Engineer: The surface our minibinder covers is a largely hydrophobic stretch of strands, helices and loops, with several acidic side chains. It belongs to an AraC effector-binding domain-containing protein, possibly just one domain of it.

Target: MGYVIEMIETEEQPTLIMKAITPVGDLPKILGKAFGDIIGYIMELGEQPIGPAFVGYFNMDMEKLEVEIGFPVSKELPGKGEILAGHIPAGKQVTCMYKGPYMEMPPAYEAITDWMKENGHTPKGVVYEFYYNSPEEVPESELLTKIVFLVA

Starting binder, 94 residues: MSFEEFLRILHLLFAGIEAAEKGRMTKRVFENLYKEFERIAKRYGMKSEDAAELFFELFDRVFLGNLERYSEEEKKRIEKGYKELKEEVKEELR

A model of the two together, with the target as the first chain:
């Protein structure tokens, strides 16, 4: 019944992203538009993402939440307008593949934090979530979300 | 508040938005969201009254702010139902 949590070391991952600073209440609208715009641009380039849509959280200010919204890509690709070439940095990550409703994610975050303390990992203050499917595709019990903490 | 606590609360708020958008916001769903929020807040030293106040402030901001896709008549019905549900939960907390 436990969560599967592991530390990995990764290479730099090229991305195409949009950056936003937004009140948390506006984030759902921003995500929907950004994901659509970015996937459309990737297809316009004749490319495909090599992983799921993601959000990176860079602070905890509910009025000025700083996020990066995007898709991983196989190589550096050019930006266009608000779509920027970005990356997920190389280094150590603590990861958890969570299966279930978004409402039930808090225990997973608690477990990841406890695991990092027990194993001597210090979070950097950046967390990514990768969405492998959506509520439109599967029942909530089958949602797959990868949680990634960047660690020192 | 730690980054993990922030993300836990963030996901409770998103669950509320989703429930409202799909017409699944019932008294039971709203009570469950509040109880999970309260559990998180109490673990980190917040009093029940302060947790309730913060929850309702955040939920008002997030939930009511995501009704723009509805007609004005639908918005009024949803807002009325939400206000009634919120008052019922507040009364149960006293």
């Amino acid at each position: 019944m436990g969560y599967v949590i592991e530390m990995i070391e990764t290479e730099e991952q090229p991305t195409l992203i949009m950056k936003a600073i937004t009140p948390v209440g506006d984030l759902p609208k921003i995500l929907g538009k950004a994901f659509g715009d970015i996937i459309g641009y990737i297809m316009e380039l004749g490319e495909q993402p090599i992983g799921p849509a993601f959000v990176g959280y860079f602070n905890m200010d509910m009025e000025k939440l700083e996020v990066e919204i995007g898709f991983p890509v196989s190589k550096e690709l050019p930006g266009k307008g608000e779509i920027l070439a970005g990356h997920i940095p190389a280094g150590k990550q603590v990861t958890c593949m969570y299966k279930g409703p978004y409402m039930e994610m808090p225990p997973a975050y608690e477990a990841i934090t406890d695991w990092m303390k027990e194993n001597g990992h210090t979070p950097k203050g950046v967390v990514y979530e990768f969405y492998y499917n959506s509520p439109e595709e599967v029942p909530e019990s089958e949602l797959l979300t990868k949680i990634v903490f960047l660690v020192a | 508040m730690s980054f993990e606590e922030f993300l836990r609360i963030l996901h409770l708020l998103f669950a509320g938005i989703e429930a409202a958008e799909k017409g699944r916001m019932t008294k039971r769903v709203f009570e469950n969201l509040y109880k999970e929020f309260e559990r998180i807040a109490k673990r980190y030293g917040m009093k029940s009254e302060d947790a309730a106040e913060l929850f309702f402030e955040l939920f008002d901001r997030v939930f009511l702010g995501n009704l723009e896709r509805y007609s004005e008549e639908e918005k009024k019905r949803i807002e009325k139902g939400y206000k009634e549900l919120k008052e019922e939960v507040k009364e149960e907390l006293r």

Analyst: The binder's first helix makes most of the contacts. All structures and binding outcomes here are computed predictions, not measurements.

Engineer: Binder I9 rests on target M62, E18 sits near the like-charged target E140, and N66 hydrogen-bonds to target G25's backbone. Would I regret ordering I9F/E18Y/N66M?

Analyst: Probably; predicted binding gets worse, so the starting design stays. The mutant has no reliable placement. Losing the hydrogen bond may outweigh any relief of charge repulsion.

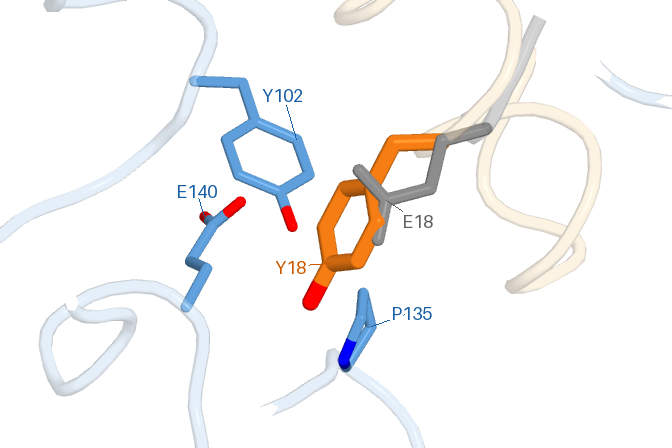
E18Y beside target Y102, P135 and E140, with the old side chain gray, the new one orange and target residues blue. Dashes in these pictures mark polar contacts in a single prediction; a bond that most other predictions lack is treated as absent in the text.

Engineer: Binder I17 grazes target P28, while R24 and R43 form salt bridges with target E140 and E110, respectively. Is I17K/R24H/R43H a stronger binder than the start?

Analyst: No, it's predicted weaker, with no dependable binding geometry. Histidine is shorter than arginine and mostly neutral, so both bridges probably suffer.

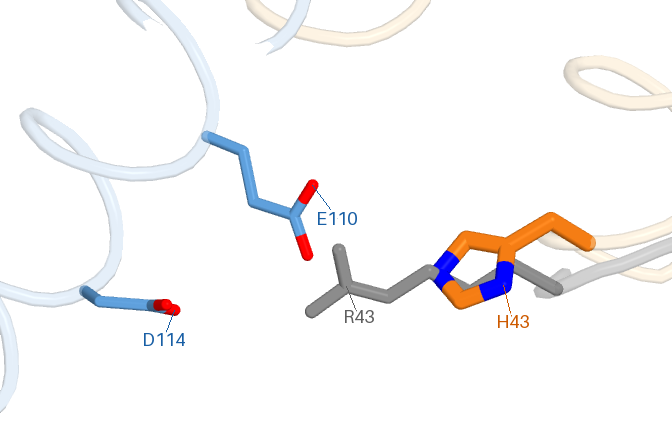
R43H beside target E110 and D114.

Engineer: Binder H11 touches target M105 and Y109 and hydrogen-bonds to E129. Binder L33 meets target M103, and L54 has no lasting contact. Which binds more tightly, H11N/L33M/L54Y or the start?

Analyst: The start does, in the predictions. The mutant's contacts are uncertain, but asparagine might be too short to reach target E129.

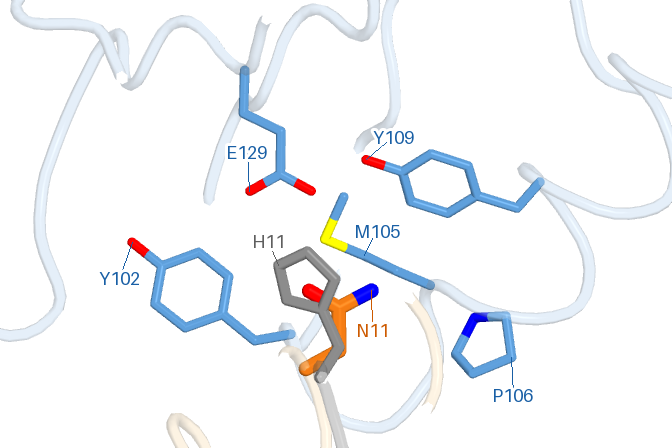
H11N among target Y102, M105, Y109 and E129.

Engineer: Binder F14 lies against target V24, L27 and P28, and K22 brushes target P135. Does F14M/K22H retain less affinity than the start?

Analyst: Yes, it's expected to retain less. No clear bound arrangement emerges; perhaps flexible methionine fills that hydrophobic patch less well than a ring.

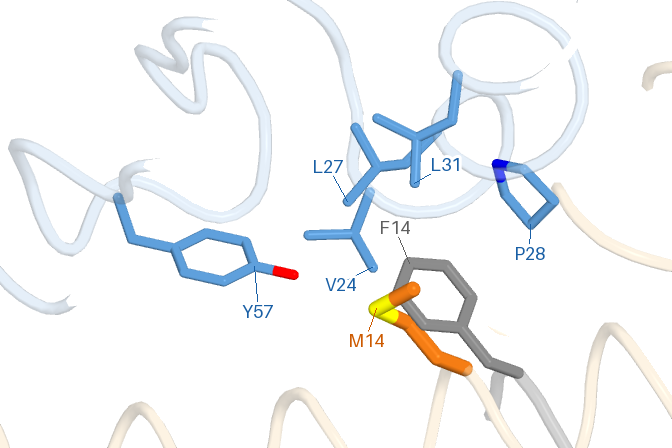
F14M beside target V24, L27, P28 and L31.

Engineer: Binder F3 covers target Y57 through M60 and G125 through V127. L7 touches target Y57, Y109 and V127, and L10 touches target V24 and Y57. Is F3W/L7M/L10I favourable or unfavourable for binding?

Analyst: Favourable, as modelled, and it becomes the best design so far. The binder shifts: W3 reaches target F149, M7 reaches target E129, and I10 adds target L27, while all keep target Y57. Binder H11 gains a hydrogen bond to target Y102's backbone. The set probably fits the hydrophobic surface better, though no replacement can be credited alone.

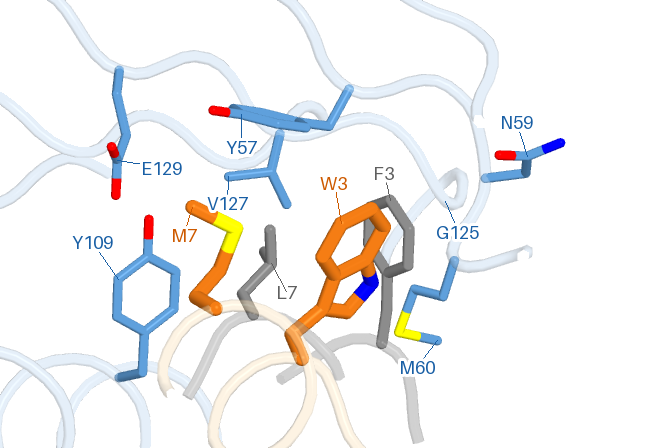
F3W and L7M among target Y57, M60, Y109, V127 and E129.

Engineer: In that design, binder F6 nestles among target V24, Y57, M60, M62 and L65, while L33 has no stable contact. Does F6L/L33D improve binding, or is it a liability?

Analyst: It's a predicted liability, and is dropped. L6 keeps only target M60 and L65, and D33 skims target M103. Leucine likely underfills the space the ring occupies.

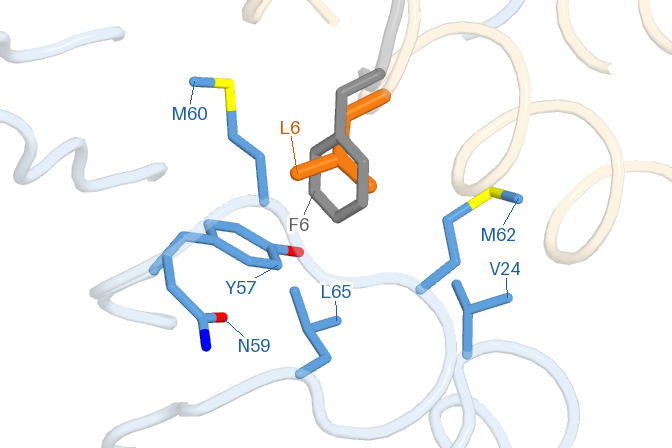
F6L among target V24, Y57, M60, M62 and L65.

Engineer: Binder E4 touches target P106 and Y109, close to the negative E110. Binder L13 meets target V24, and L54 has no steady partner. Is E4T/L13A/L54Y something I'd regret ordering?

Analyst: No, predicted binding improves greatly, and all three carry forward. T4 hydrogen-bonds to target E110, Y54 to target E63, and binder R8 to target M103's backbone. A13 only grazes target P28. Trading repulsion for hydrogen bonds plausibly helps. L54Y also appears in an earlier losing mutant, so it doesn't guarantee a gain.

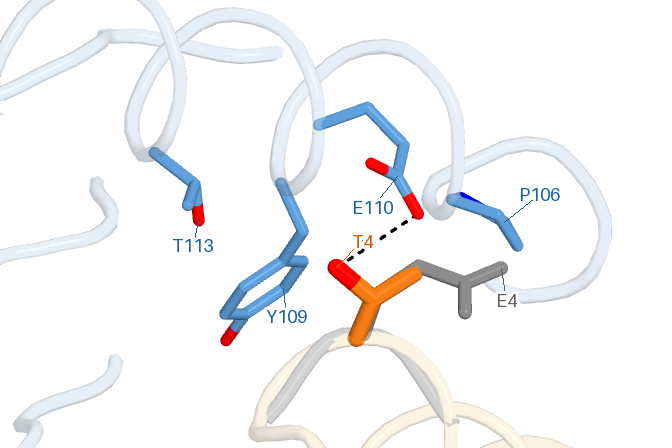
E4T beside target P106, Y109, E110 and T113.

Engineer: Binder L12 contacts target M103, F14 now contacts target L31 and Y102, and E21 lies near the like-charged target E136. Is L12A/F14V/E21G stronger than the best design so far?

Analyst: No, it's predicted far weaker. A12 and V14 scarcely reach the target, G21 has no regular contact, and binder R8 loses its bond to target M103. The smaller side chains probably leave hydrophobic gaps, and glycine may loosen the helix.

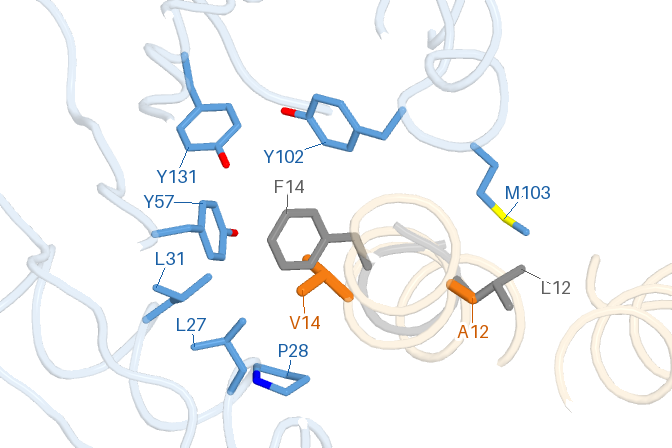
F14V and L12A near target L27, L31, Y102 and M103.

Engineer: Binder S2, in a loop, just brushes target M60, and A52, in the third helix, has no consistent contact. Which binds more tightly, S2T/A52K or the best design so far?

Analyst: The mutant is predicted to, so both replacements stay. T2 still only brushes target M60, and K52 finds no steady partner. The contacts don't explain this gain.

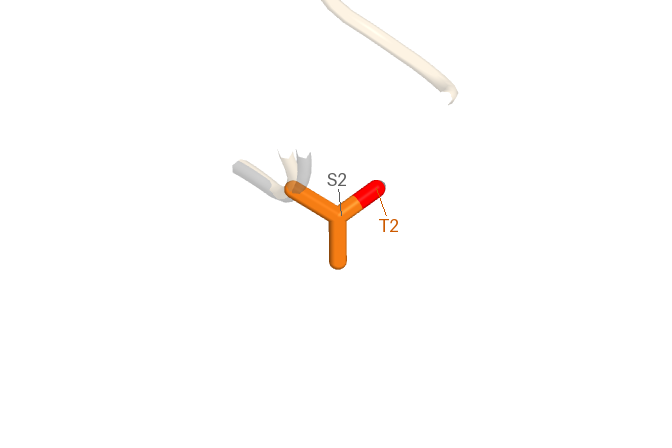
S2T, with no target residue close enough to be drawn.

Engineer: Binder T4 touches target P106 and Y109 and hydrogen-bonds to E110. Binder R61 lies on target G25 and forms a salt bridge with D26. Does T4E/R61D retain less affinity than the best design so far?

Analyst: Yes, far less by prediction. E4 keeps only target P106, and D61 puts negative charge beside target D26. Losing both polar links to acidic partners is the likely cause.

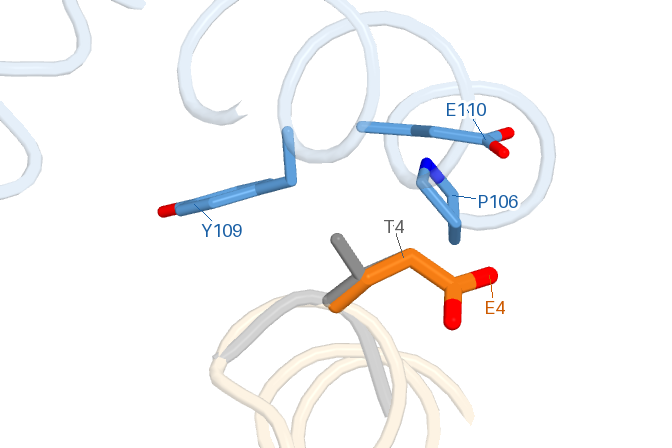
T4E beside target P106, Y109 and E110.

Engineer: Binder F6 sits among target V24, M60, M62 and L65. E18 touches target P135 near E140, and L58 touches target V24. Is F6Y/E18L/L58E favourable or unfavourable?

Analyst: Strongly unfavourable in the predictions, and the mutant can't be placed with confidence. A hydroxyl and a carboxylate may be costly to bury against those nonpolar residues.

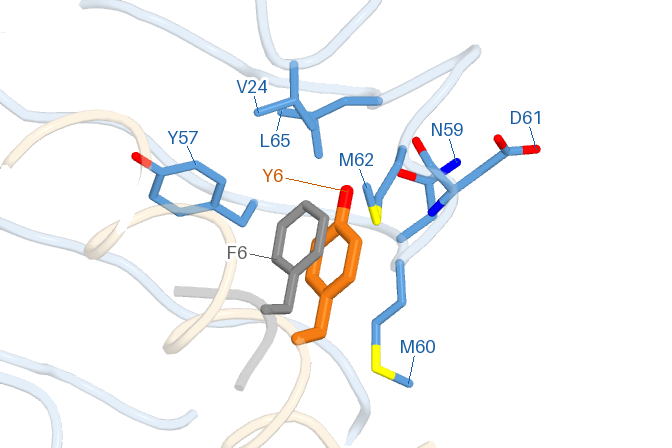
F6Y among target V24, M60, M62 and L65.

Engineer: Binder W3's partners include target Y57, V127 and F149, and I10's are target V24, L27 and Y57. Binder Y54 rests on target M62 and hydrogen-bonds to E63. Is W3F/I10L/Y54L an improvement or a liability?

Analyst: A large predicted liability, with no trustworthy geometry. These replacements restore starting residues, probably giving up both tryptophan's reach and tyrosine's hydrogen bond.

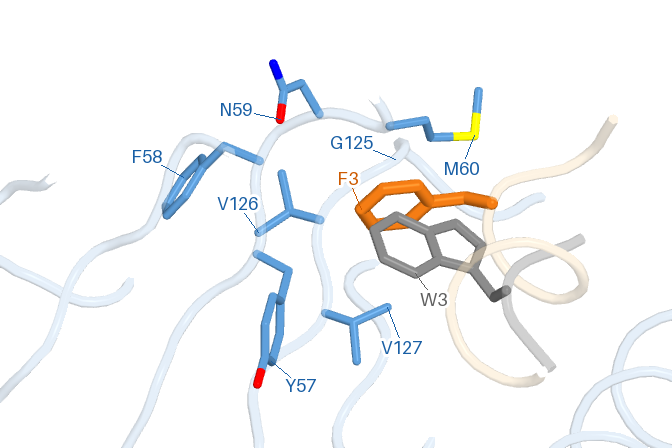
W3F beside target Y57, M60, G125 and V127.

Engineer: Binder I17 contacts target P28, V62 contacts target G25, and Y44 has no persistent contact. Would I regret ordering I17W/Y44Q/V62A?

Analyst: No, modelled binding improves, making this the best design so far. W17 spans target P28 and K29, A62 forms a backbone-to-backbone hydrogen bond with target G25, and Q44 stays off the interface. The larger ring may add coverage while alanine lets the backbones approach.

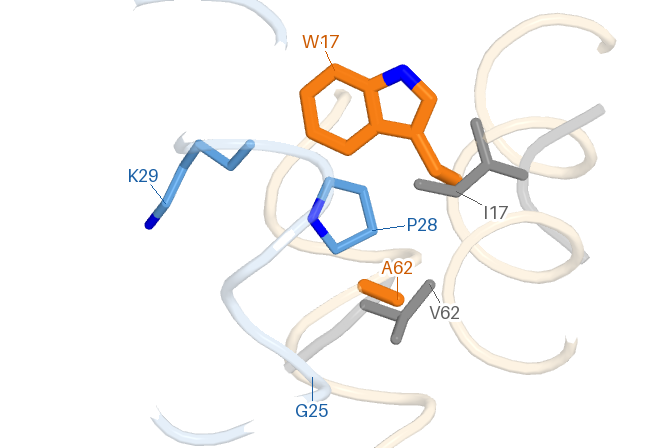
I17W and V62A beside target G25, P28 and K29.

Engineer: Binder L12 leans on target M103, L58 on target V24 and G25, and A19 has no steady contact. Is L12I/A19L/L58V stronger than the best design so far?

Analyst: No, it's expected to be much weaker. I12 loses target M103, V58 hardly reaches its partners, and L19 gains none. Beta-branched side chains may lack leucine's reach here and suit the helices less well.

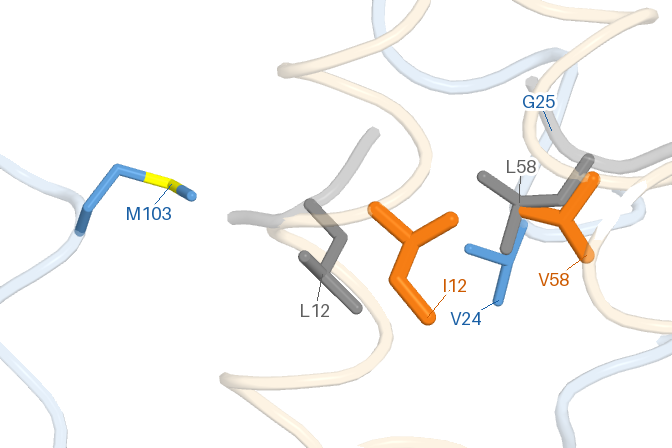
L58V and L12I near target V24, G25 and M103.

Engineer: Binder M7 contacts target Y57, Y109 and E129, E18 contacts target P135, and Y54 hydrogen-bonds to target E63 and M62's backbone. Which binds more tightly, M7S/E18G/Y54L or the best design so far?

Analyst: The best design so far, by a wide predicted margin. The mutant's position is unresolved. Serine probably leaves a central cavity, glycine may weaken the helix, and leucine cannot supply tyrosine's hydrogen bonds.

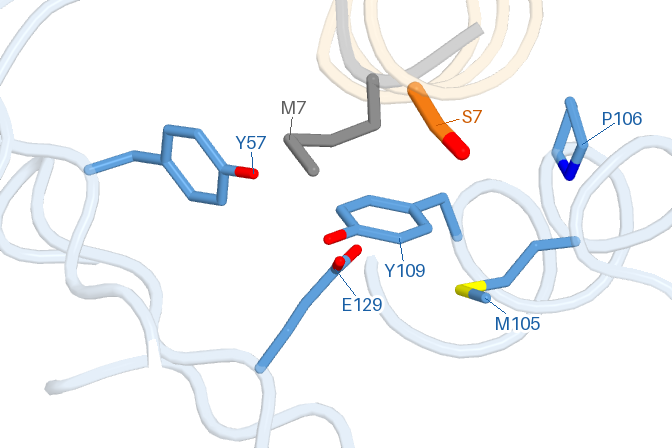
M7S among target Y57, M105, Y109 and E129.

Engineer: Which design comes out best overall?

Analyst: The one carrying S2T/F3W/E4T/L7M/L10I/L13A/I17W/Y44Q/A52K/L54Y/V62A, which is predicted to bind far better than the start.

Its sequence: MTWTEFMRIIHLAFAGWEAAEKGRMTKRVFENLYKEFERIAKRQGMKSEDAKEYFFELFDRAFLGNLERYSEEEKKRIEKGYKELKEEVKEELR

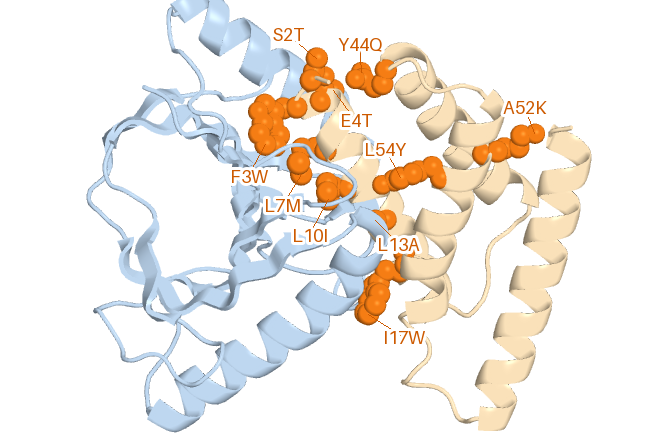
The whole final complex, with the target pale blue, the binder pale orange and side chains that differ from the start as orange spheres.

Engineer: What does this target want from a binder?

Analyst: Every mutant combines replacements, so individual preferences are inferred. The predictions favour a full hydrophobic face on the first helix. That means a large aromatic at binder position 3 against target V127 and F149, phenylalanines at 6 and 14, M7 and I10 against target Y57, leucine at 12 against target M103, and a broad ring at 17 over target P28.

Around that face, they favour polar partners for the target's acids: binder T4 for E110, H11 for E129, Y54 for E63 and R61 for D26. Near target V24 and G25, they favour leucine at binder position 58 and a small residue at 62. They argue against shrinking the hydrophobic anchors, placing beta-branched residues at 12 and 58, burying polar groups at 6 and 58, and pointing acidic side chains at target E110 or D26.